# Side chains at the interface of a minibinder and a YokE-like PH domain

A phenylalanine on a loop of the target was the landmark of this site, with the second and third helices of an 82-residue minibinder gathered around its ring. The target was a YokE-like PH domain-containing protein from Actinomycetes. All structures and outcomes here were computed from a structural model, so the effects are plausible but unverified by measurement.

Target sequence: MAEKIVHRAQSLVEPGEIVQGAFAGQPTITNRIGQGGYRIVVATDRRFLVFRSGTFSQTVIKDLVEESPRDQRLGEPGGIFHDVAVGSLTMKVNFRYFAQVRAIDLALDPSGS

Starting binder: GKVSKKPAFAIIDEIMKGMPQLATPLRAMAFKVAGEELTPEQEEAIDDLEDNMIHIAKNPKKYPEYVKYAKLYKKLKKLINQ

Predicted structure:
Amino acid sequence: MAEKIVHRAQSLVEPGEIVQGAFAGQPTITNRIGQGGYRIVVATDRRFLVFRSGTFSQTVIKDLVEESPRDQRLGEPGGIFHDVAVGSLTMKVNFRYFAQVRAIDLALDPSGS
Amino acid sequence: GKVSKKPAFAIIDEIMKGMPQLATPLRAMAFKVAGEELTPEQEEAIDDLEDNMIHIAKNPKKYPEYVKYAKLYKKLKKLINQ
């Protein structure tokens, strides 16, 4: 799932902009888990991009909802679902995307250069 | 007539109440139980459901409160595959 999102996101960023990871999740702000559809977060070397996805799909990238600064850590993930905050979005992220969450945070702090 | 799928739908409903974050995958599973031809996106959602249940079943000490839903899911799969 994550590989499909990363692949599809590459055509949606600017020339020279690097996709560092991507994941889907369920917004928690709506108070109706599973009814607002999925959101897709794409992290680049410049910004976070938040898109809507489909009713059943976590990999179809639809409308851009929000763009926010690439200056926040997502946090070390755990459990089945991890709570993530990106811009104005709070969402539940499934364990299948935890490798992406870790990669995104690692890219934010490349001190191991 | 429609063959009774009441036990399968009851299991789906019980899992959905206990794990509301899986509501969308469970709705796709309900379409499968009803005999609907699934879209690729609905098939993706069922794969998502299965991945979650396998993960819980492989880590029962980590997710003790969810183990019963992984067991219910196994029962659901047996009902569907009869």
């Amino acid at each position: 799932m994550a590989e499909k999102i990363v692949h599809r996101a590459q055509s949606l960023v600017e020339p020279g902009e690097i996709v560092q990871g991507a994941f889907a999740g369920q917004p928690t702000i709506t108070n109706r888990i599973g009814q607002g559809g999925y959101r897709i977060v794409v992290a680049t070397d410049r910004r976070f991009l938040v898109f809507r996805s489909g009713t059943f799909s976590q990999t179809v990238i639809k409308d851009l909802v929000e763009e926010s600064p690439r200056d926040q850590r997502l946090g070390e993930p755990g459990g089945i679902f991890h709570d993530v905050a990106v811009g104005s979005l709070t969402m539940k992220v499934n364990f299948r995307y935890f490798a992406q969450v870790r990669a995104i945070d690692l890219a934010l702090d490349p001190s191991g250069s | 007539g429609k063959v009774s799928k009441k036990p399968a739908f009851a299991i789906i409903d019980e899992i959905m109440k206990g794990m509301p974050q899986l509501a969308t995958p469970l709705r796709a599973m309900a379409f499968k139980v009803a005999g609907e031809e699934l879209t690729p996106e609905q098939e993706e959602a069922i794969d998502d459901l299965e991945d979650n249940m396998i993960h819980i079943a492989k880590n029962p000490k980590k997710y003790p409160e969810y183990v019963k839903y992984a067991k219910l899911y196994k029962k659901l799969k047996k009902l569907i595959n009869q």

From that phenylalanine, Phe56, binder helix 3 ran past the target's Ser57, Gln58 and Thr59 to Asn94, Phe95 and Arg96. Binder loops lay against the target's Ile80 and Phe81, and helix 4 also reached Ile80.

## 1. D51S + N52F

Predicted affinity following D51S + N52F turned out far lower. On binder helix 3, Asp51 had formed a salt bridge with target Arg96, while Asn52 had hydrogen-bonded to target Asn94 and rested on Phe95. The variant could not be placed reliably on the target. Removing both polar groups was a likely cause, though their shares could not be separated. The starting design was kept.

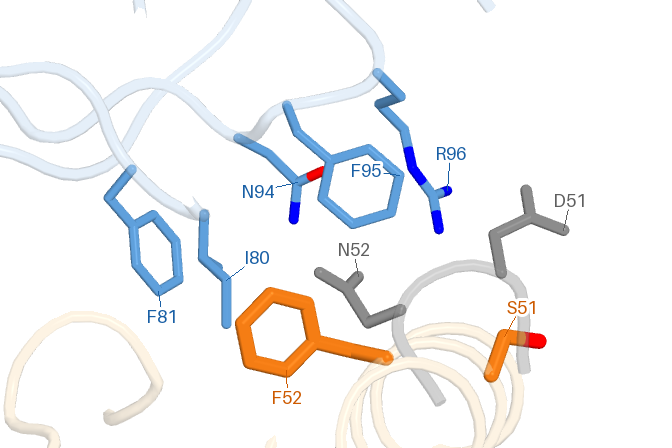
D51S + N52F near target Asn94, Phe95 and Arg96, with old side chains in gray, new ones in orange and target residues in blue. Here and below, any dashes link polar atoms that lie close in one sampled model; the text counts only contacts that most of the models share.

## 2. D51E

D51E probably made a better binder, according to the prediction. Glutamate preserved the salt bridge to target Arg96 and added packing against both Arg96 and Phe95. Its extra methylene presumably let it lie along those side chains while still presenting the charge. This became the best design so far.

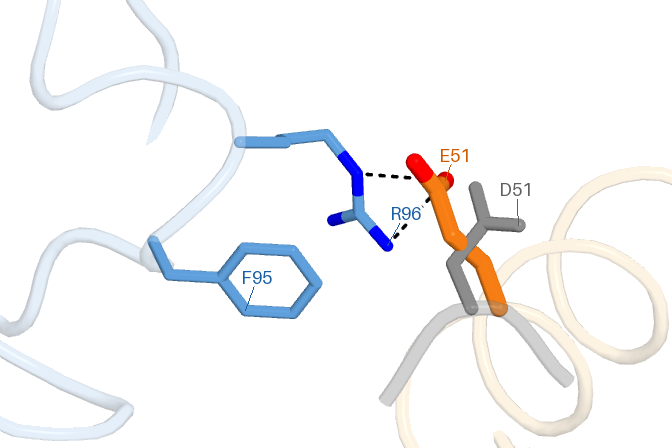
D51E beside target Phe95 and Arg96.

## 3. E41K

Introduced into the Glu51 design, E41K was a large setback for predicted binding. Glu41, early in binder helix 3, had rested against target Phe56 and Ser57. With lysine there was no trustworthy model of the complex, so charge reversal was only a suspect. Glu41 stayed.

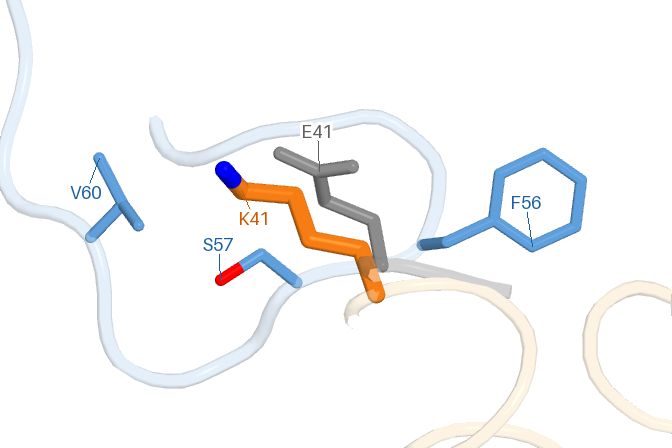
E41K near target Phe56, Ser57 and Val60.

## 4. E41N

E41N brought a steep decline in computed binding and was dropped. The shorter, neutral asparagine still touched target Phe56 but no longer reached Ser57, and binder Glu44 lost its hydrogen bond to the backbone of target Gln58. The disturbance seemed to spread a turn along the helix.

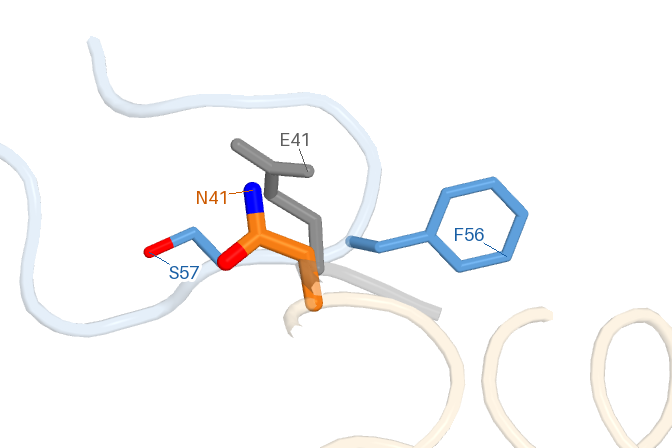
E41N beside target Phe56 and Ser57.

## 5. A45W

Modelled affinity after A45W came out far lower. Ala45, on binder helix 3, had sat directly against target Phe56, and with tryptophan no dependable bound arrangement emerged. An indole probably could not fit where a methyl group had been enough to make contact. Alanine was retained.

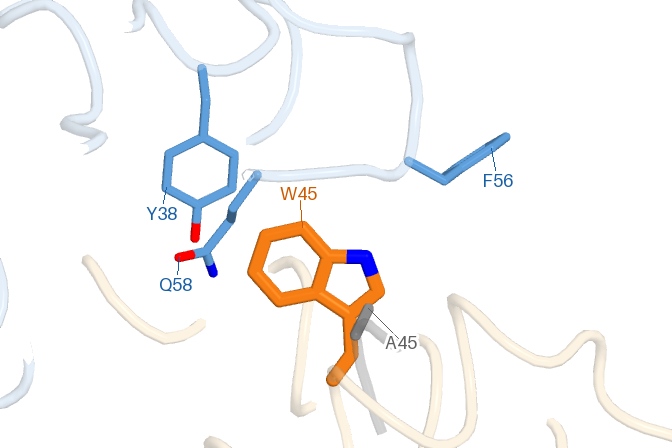
A45W near target Tyr38, Phe56 and Gln58.

## 6. E41Y

The prediction marked E41Y as probably a much worse binder. Tyrosine kept the glutamate's contacts with target Phe56 and Ser57 and extended to Val60, but binder Glu44 again lost its bond to the target's Gln58 backbone. Covering more surface apparently did not make up for changing the polar chemistry beside this loop. The variant was set aside.

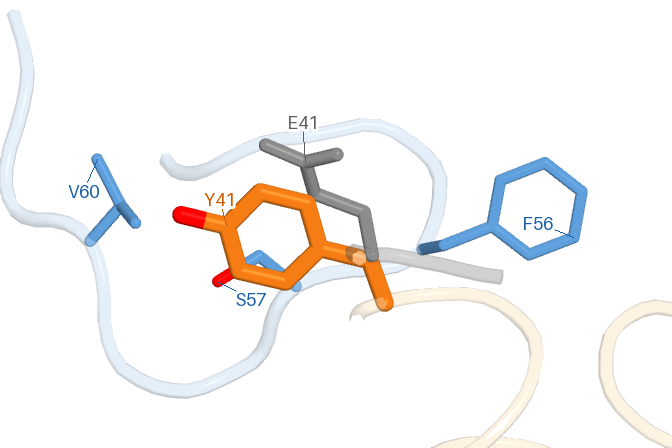
E41Y with target Phe56, Ser57 and Val60.

## 7. A45F + Y63W

Introduced together, A45F + Y63W were a major setback for expected binding, and neither was kept. Binder Ala45 had touched target Phe56, and Tyr63, in a binder loop, had lain over target Gly79 and Ile80. The variant's position on the target was uncertain. Crowding at position 45 would agree with A45W, although Trp63 may have contributed.

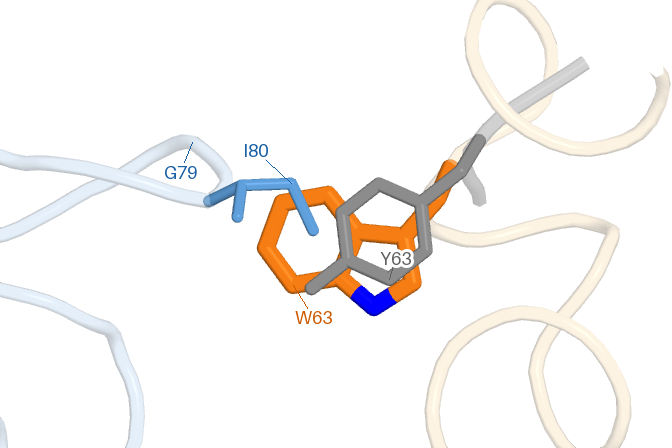
Y63W near target Gly79 and Ile80.

## 8. A23R

With A23R came a decline in predicted binding. Ala23, on binder helix 2, had only grazed target Ile33. Arginine packed against target Gln26 and hydrogen-bonded to the Pro27 backbone, and binder Thr24 gained a bond to Gln26. Elsewhere, binder Glu44 lost its bonds to target Gln58 and Thr59, which seemed to outweigh those gains. Ala23 stayed.

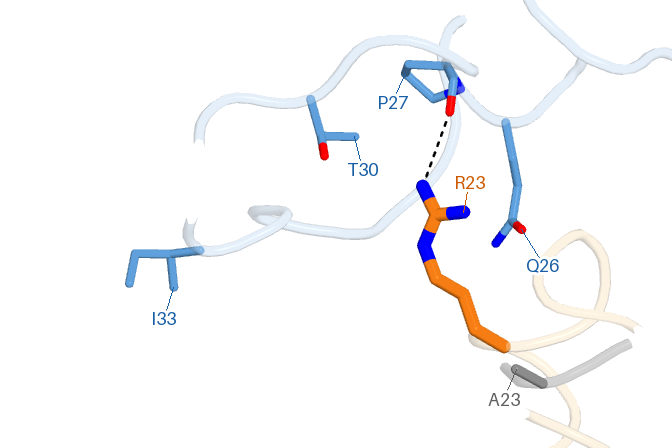
A23R with target Gln26, Pro27 and Ile33.

## 9. P20N

Computed affinity following P20N was about unchanged. Pro20, in a binder loop, had brushed target Ile33, and asparagine found no consistent partner. The position appeared peripheral, and the replacement was not carried forward.

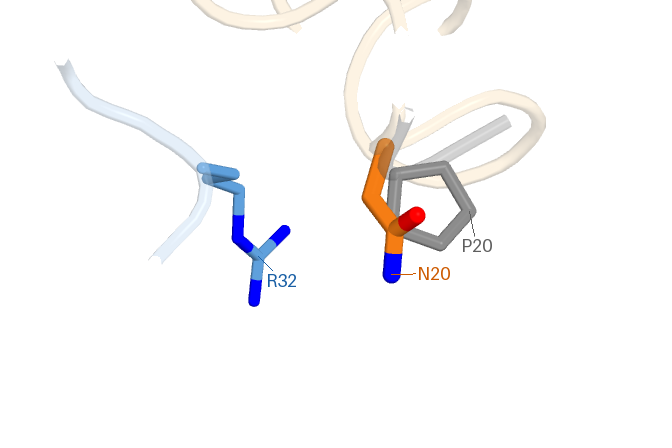
P20N near target Arg32.

## 10. N52M

N52M was predicted to give a far worse binder and was discarded. Binder Asn52 had hydrogen-bonded to Asn94 on a target strand, and the methionine variant had no convincing placement. Methionine is longer and lacks the amide, which suggested that this spot needed a compact hydrogen-bonding group.

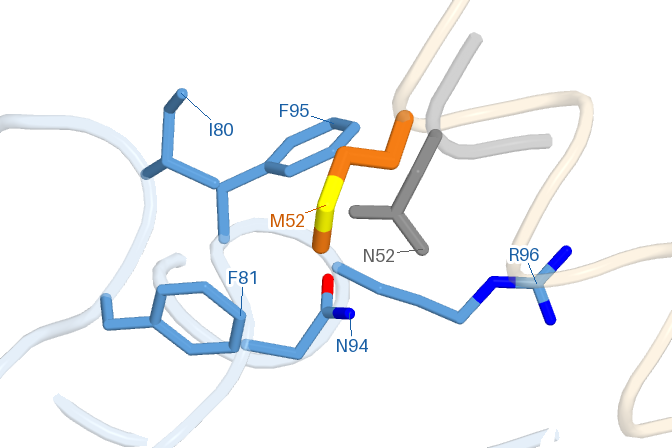
N52M near target Ile80, Phe81, Asn94 and Phe95.

## 11. E44H

Placed in binder helix 3, E44H was a severe setback for modelled binding. Glu44 had touched target Met1 and hydrogen-bonded to Ser57, Thr59 and the Gln58 backbone, whereas histidine held no lasting contact. A carboxylate can accept bonds from hydroxyls and a backbone amide at once, an arrangement the imidazole presumably could not reproduce. Glu44 was kept.

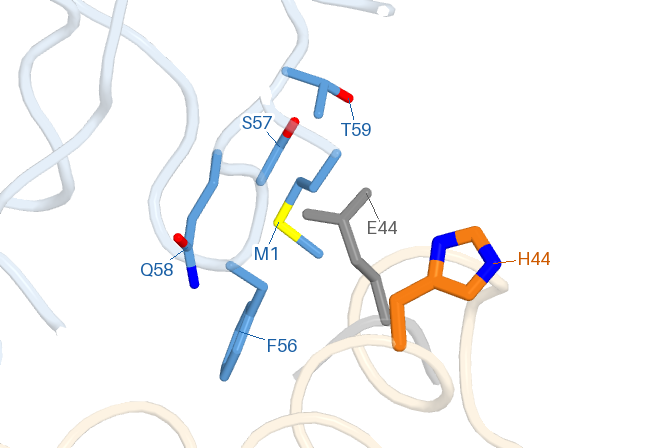
E44H with target Met1, Ser57, Gln58 and Thr59.

## 12. N52Q + Y66I

N52Q + Y66I produced a sharp fall in predicted binding and went no further. Binder Asn52 had bonded to target Asn94, and Tyr66, on binder helix 4, had leaned on target Ile80. The new complex was too uncertain to interpret. Glutamine may have carried the amide too far out, but losing the tyrosine could equally have been responsible.

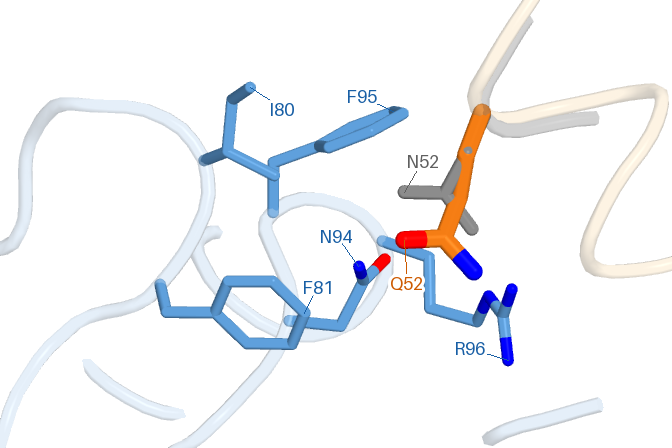
N52Q near target Ile80, Asn94 and Phe95.

## 13. E41A + Y63I

Expected affinity after E41A + Y63I turned out lower. Binder Ile63 covered target Gly79 and Ile80 as tyrosine had, while Ala41 kept target Phe56 but lost Ser57. Binder Asn52 gained contact with Ile80, yet Ala45 came off Phe56 and Glu44 lost its bonds to target Gln58 and Thr59. The early part of helix 3 seemed to have loosened, through either replacement or both. Neither was retained.

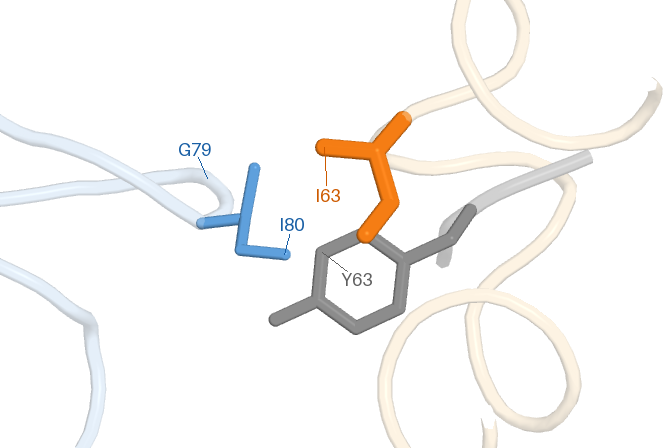
Y63I beside target Gly79 and Ile80.

## 14. D48F

D48F was computed to be, in all likelihood, a far better binder. Asp48, midway along binder helix 3, had hydrogen-bonded to target Gln58 and formed a salt bridge with Arg96. Phenylalanine gave up those bonds and packed against Gln58, Asn94 and Arg96, while binder Thr24 lost touch with target Tyr38.

Amide and guanidinium groups are polar, but they also offer flat faces to a ring, and phenylalanine costs much less to take out of water than aspartate. That may explain the gain, especially as binder Glu51 was still there to pair with Arg96. The best design so far now carried D48F + D51E.

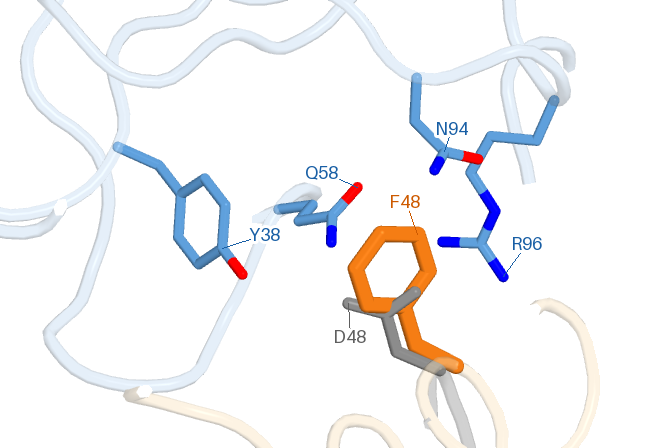
D48F with target Tyr38, Gln58, Asn94 and Arg96.

## 15. E41I

Introduced into the Phe48 design, E41I was a setback for predicted binding and was dropped. Binder Glu41 by now touched only target Ser57, and isoleucine reached Phe56 as well, so the contacts did not explain the loss. Every variant lacking this glutamate had fared worse, hinting that its charge mattered even without a visible salt bridge.

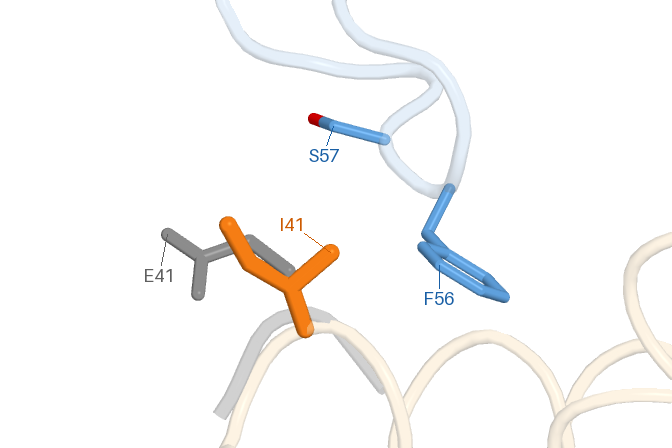
E41I beside target Phe56 and Ser57.

## 16. M19I + T24R

M19I + T24R gave an improvement in modelled binding. In a binder loop, residue 19 traded a glancing contact with target Ile80 for one with Phe81. On helix 2, Thr24 had touched target Phe56, whereas arginine stretched across Gly37, Tyr38 and Thr55. Binder Glu44 gained packing and a hydrogen bond with target Ser57, and binder Phe31 left Phe56. The longer reach at position 24 was a plausible cause, but neither replacement was tested alone. Both entered the best design so far.

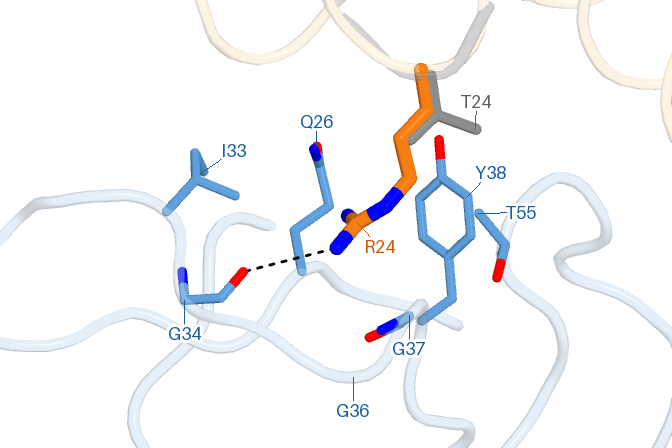
T24R with target Gly37, Tyr38 and Thr55.

## 17. Q42F

Predicted affinity following Q42F remained about the same. On binder helix 3, phenylalanine met target Phe56 as glutamine had, while binder Arg24 lost contact with target Tyr38. Pairing the aromatic rings offered no evident net benefit, and Gln42 stayed.

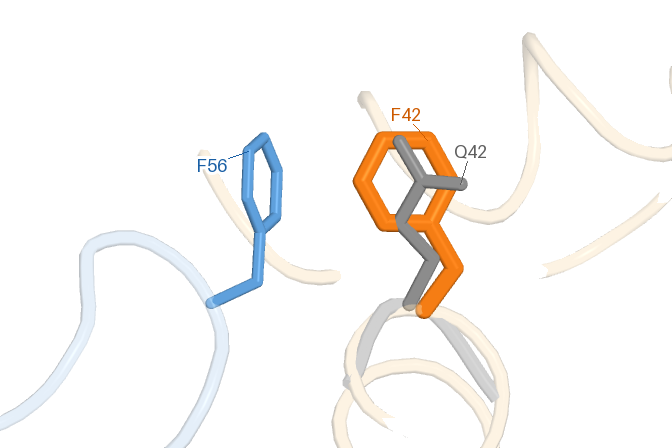
Q42F beside target Phe56.

## 18. Q21R + R24M

Q21R + R24M was probably a neutral change for computed binding. In the binder loop, Arg21 kept the glutamine's backbone hydrogen bond to target Gln26 and its contacts with Phe81 and Lys92, and added packing against Gln26. Binder Met24 kept target Thr55 but exchanged Gly37 and Tyr38 for Phe56. Either another long side chain could serve at position 24, or the two effects cancelled. The pair was not adopted.

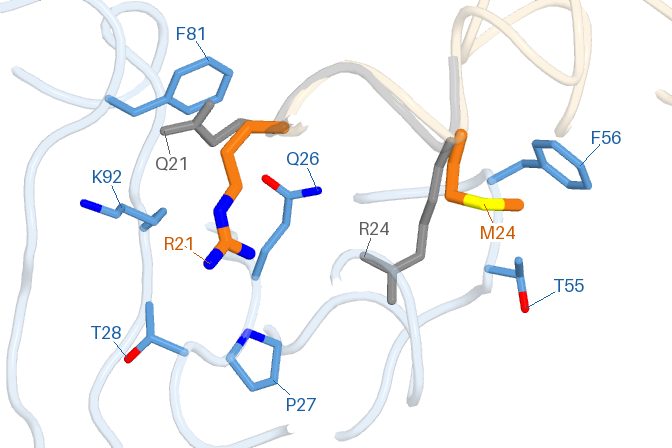
Q21R + R24M with target Gln26, Thr55, Phe56, Phe81 and Lys92.

## 19. H55Y

Introduced late in binder helix 3, H55Y was roughly neutral for predicted binding. Histidine and tyrosine both rested against target Phe95, suggesting that either ring sufficed there. His55 was kept.

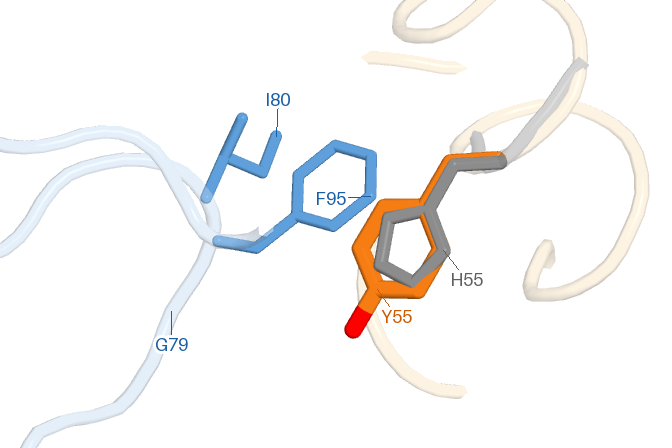
H55Y near target Gly79, Ile80 and Phe95.

## The final design and what this target wants

The best design overall was variant 16, carrying M19I + T24R + D48F + D51E, and it was predicted to bind far better than the start.

Final binder: GKVSKKPAFAIIDEIMKGIPQLARPLRAMAFKVAGEELTPEQEEAIDFLEENMIHIAKNPKKYPEYVKYAKLYKKLKKLINQ

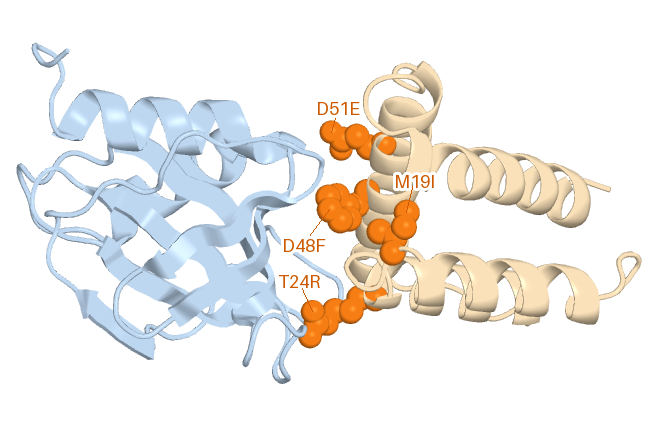
The whole final complex, with the target in pale blue, the binder in pale orange and side chains that differ from the start as orange spheres.

The predictions favored an interface carried mainly by binder helix 3. Against the target loop from Phe56 to Thr59, they preferred glutamate at binder position 41, a hydrogen-bonding glutamate at 44 and a small alanine at 45. Further along, they favored phenylalanine at 48 against target Gln58, Asn94 and Arg96, glutamate over aspartate at 51 for Arg96, and asparagine at 52 for Asn94.

Around that core, binder Gln21 and Leu22 covered target Phe81, while binder Ile56, Tyr63 and Tyr66 covered target Ile80, though none of these was varied alone. A long side chain at binder position 24 looked useful, on evidence from paired replacements only, and positions 20, 42 and 55 tolerated the alternatives tried.

The predictions argued against large rings at binder position 45, against replacing Glu41, Glu44 or Asn52, and against new contacts gained at the expense of Glu44's hydrogen bonds to the target loop.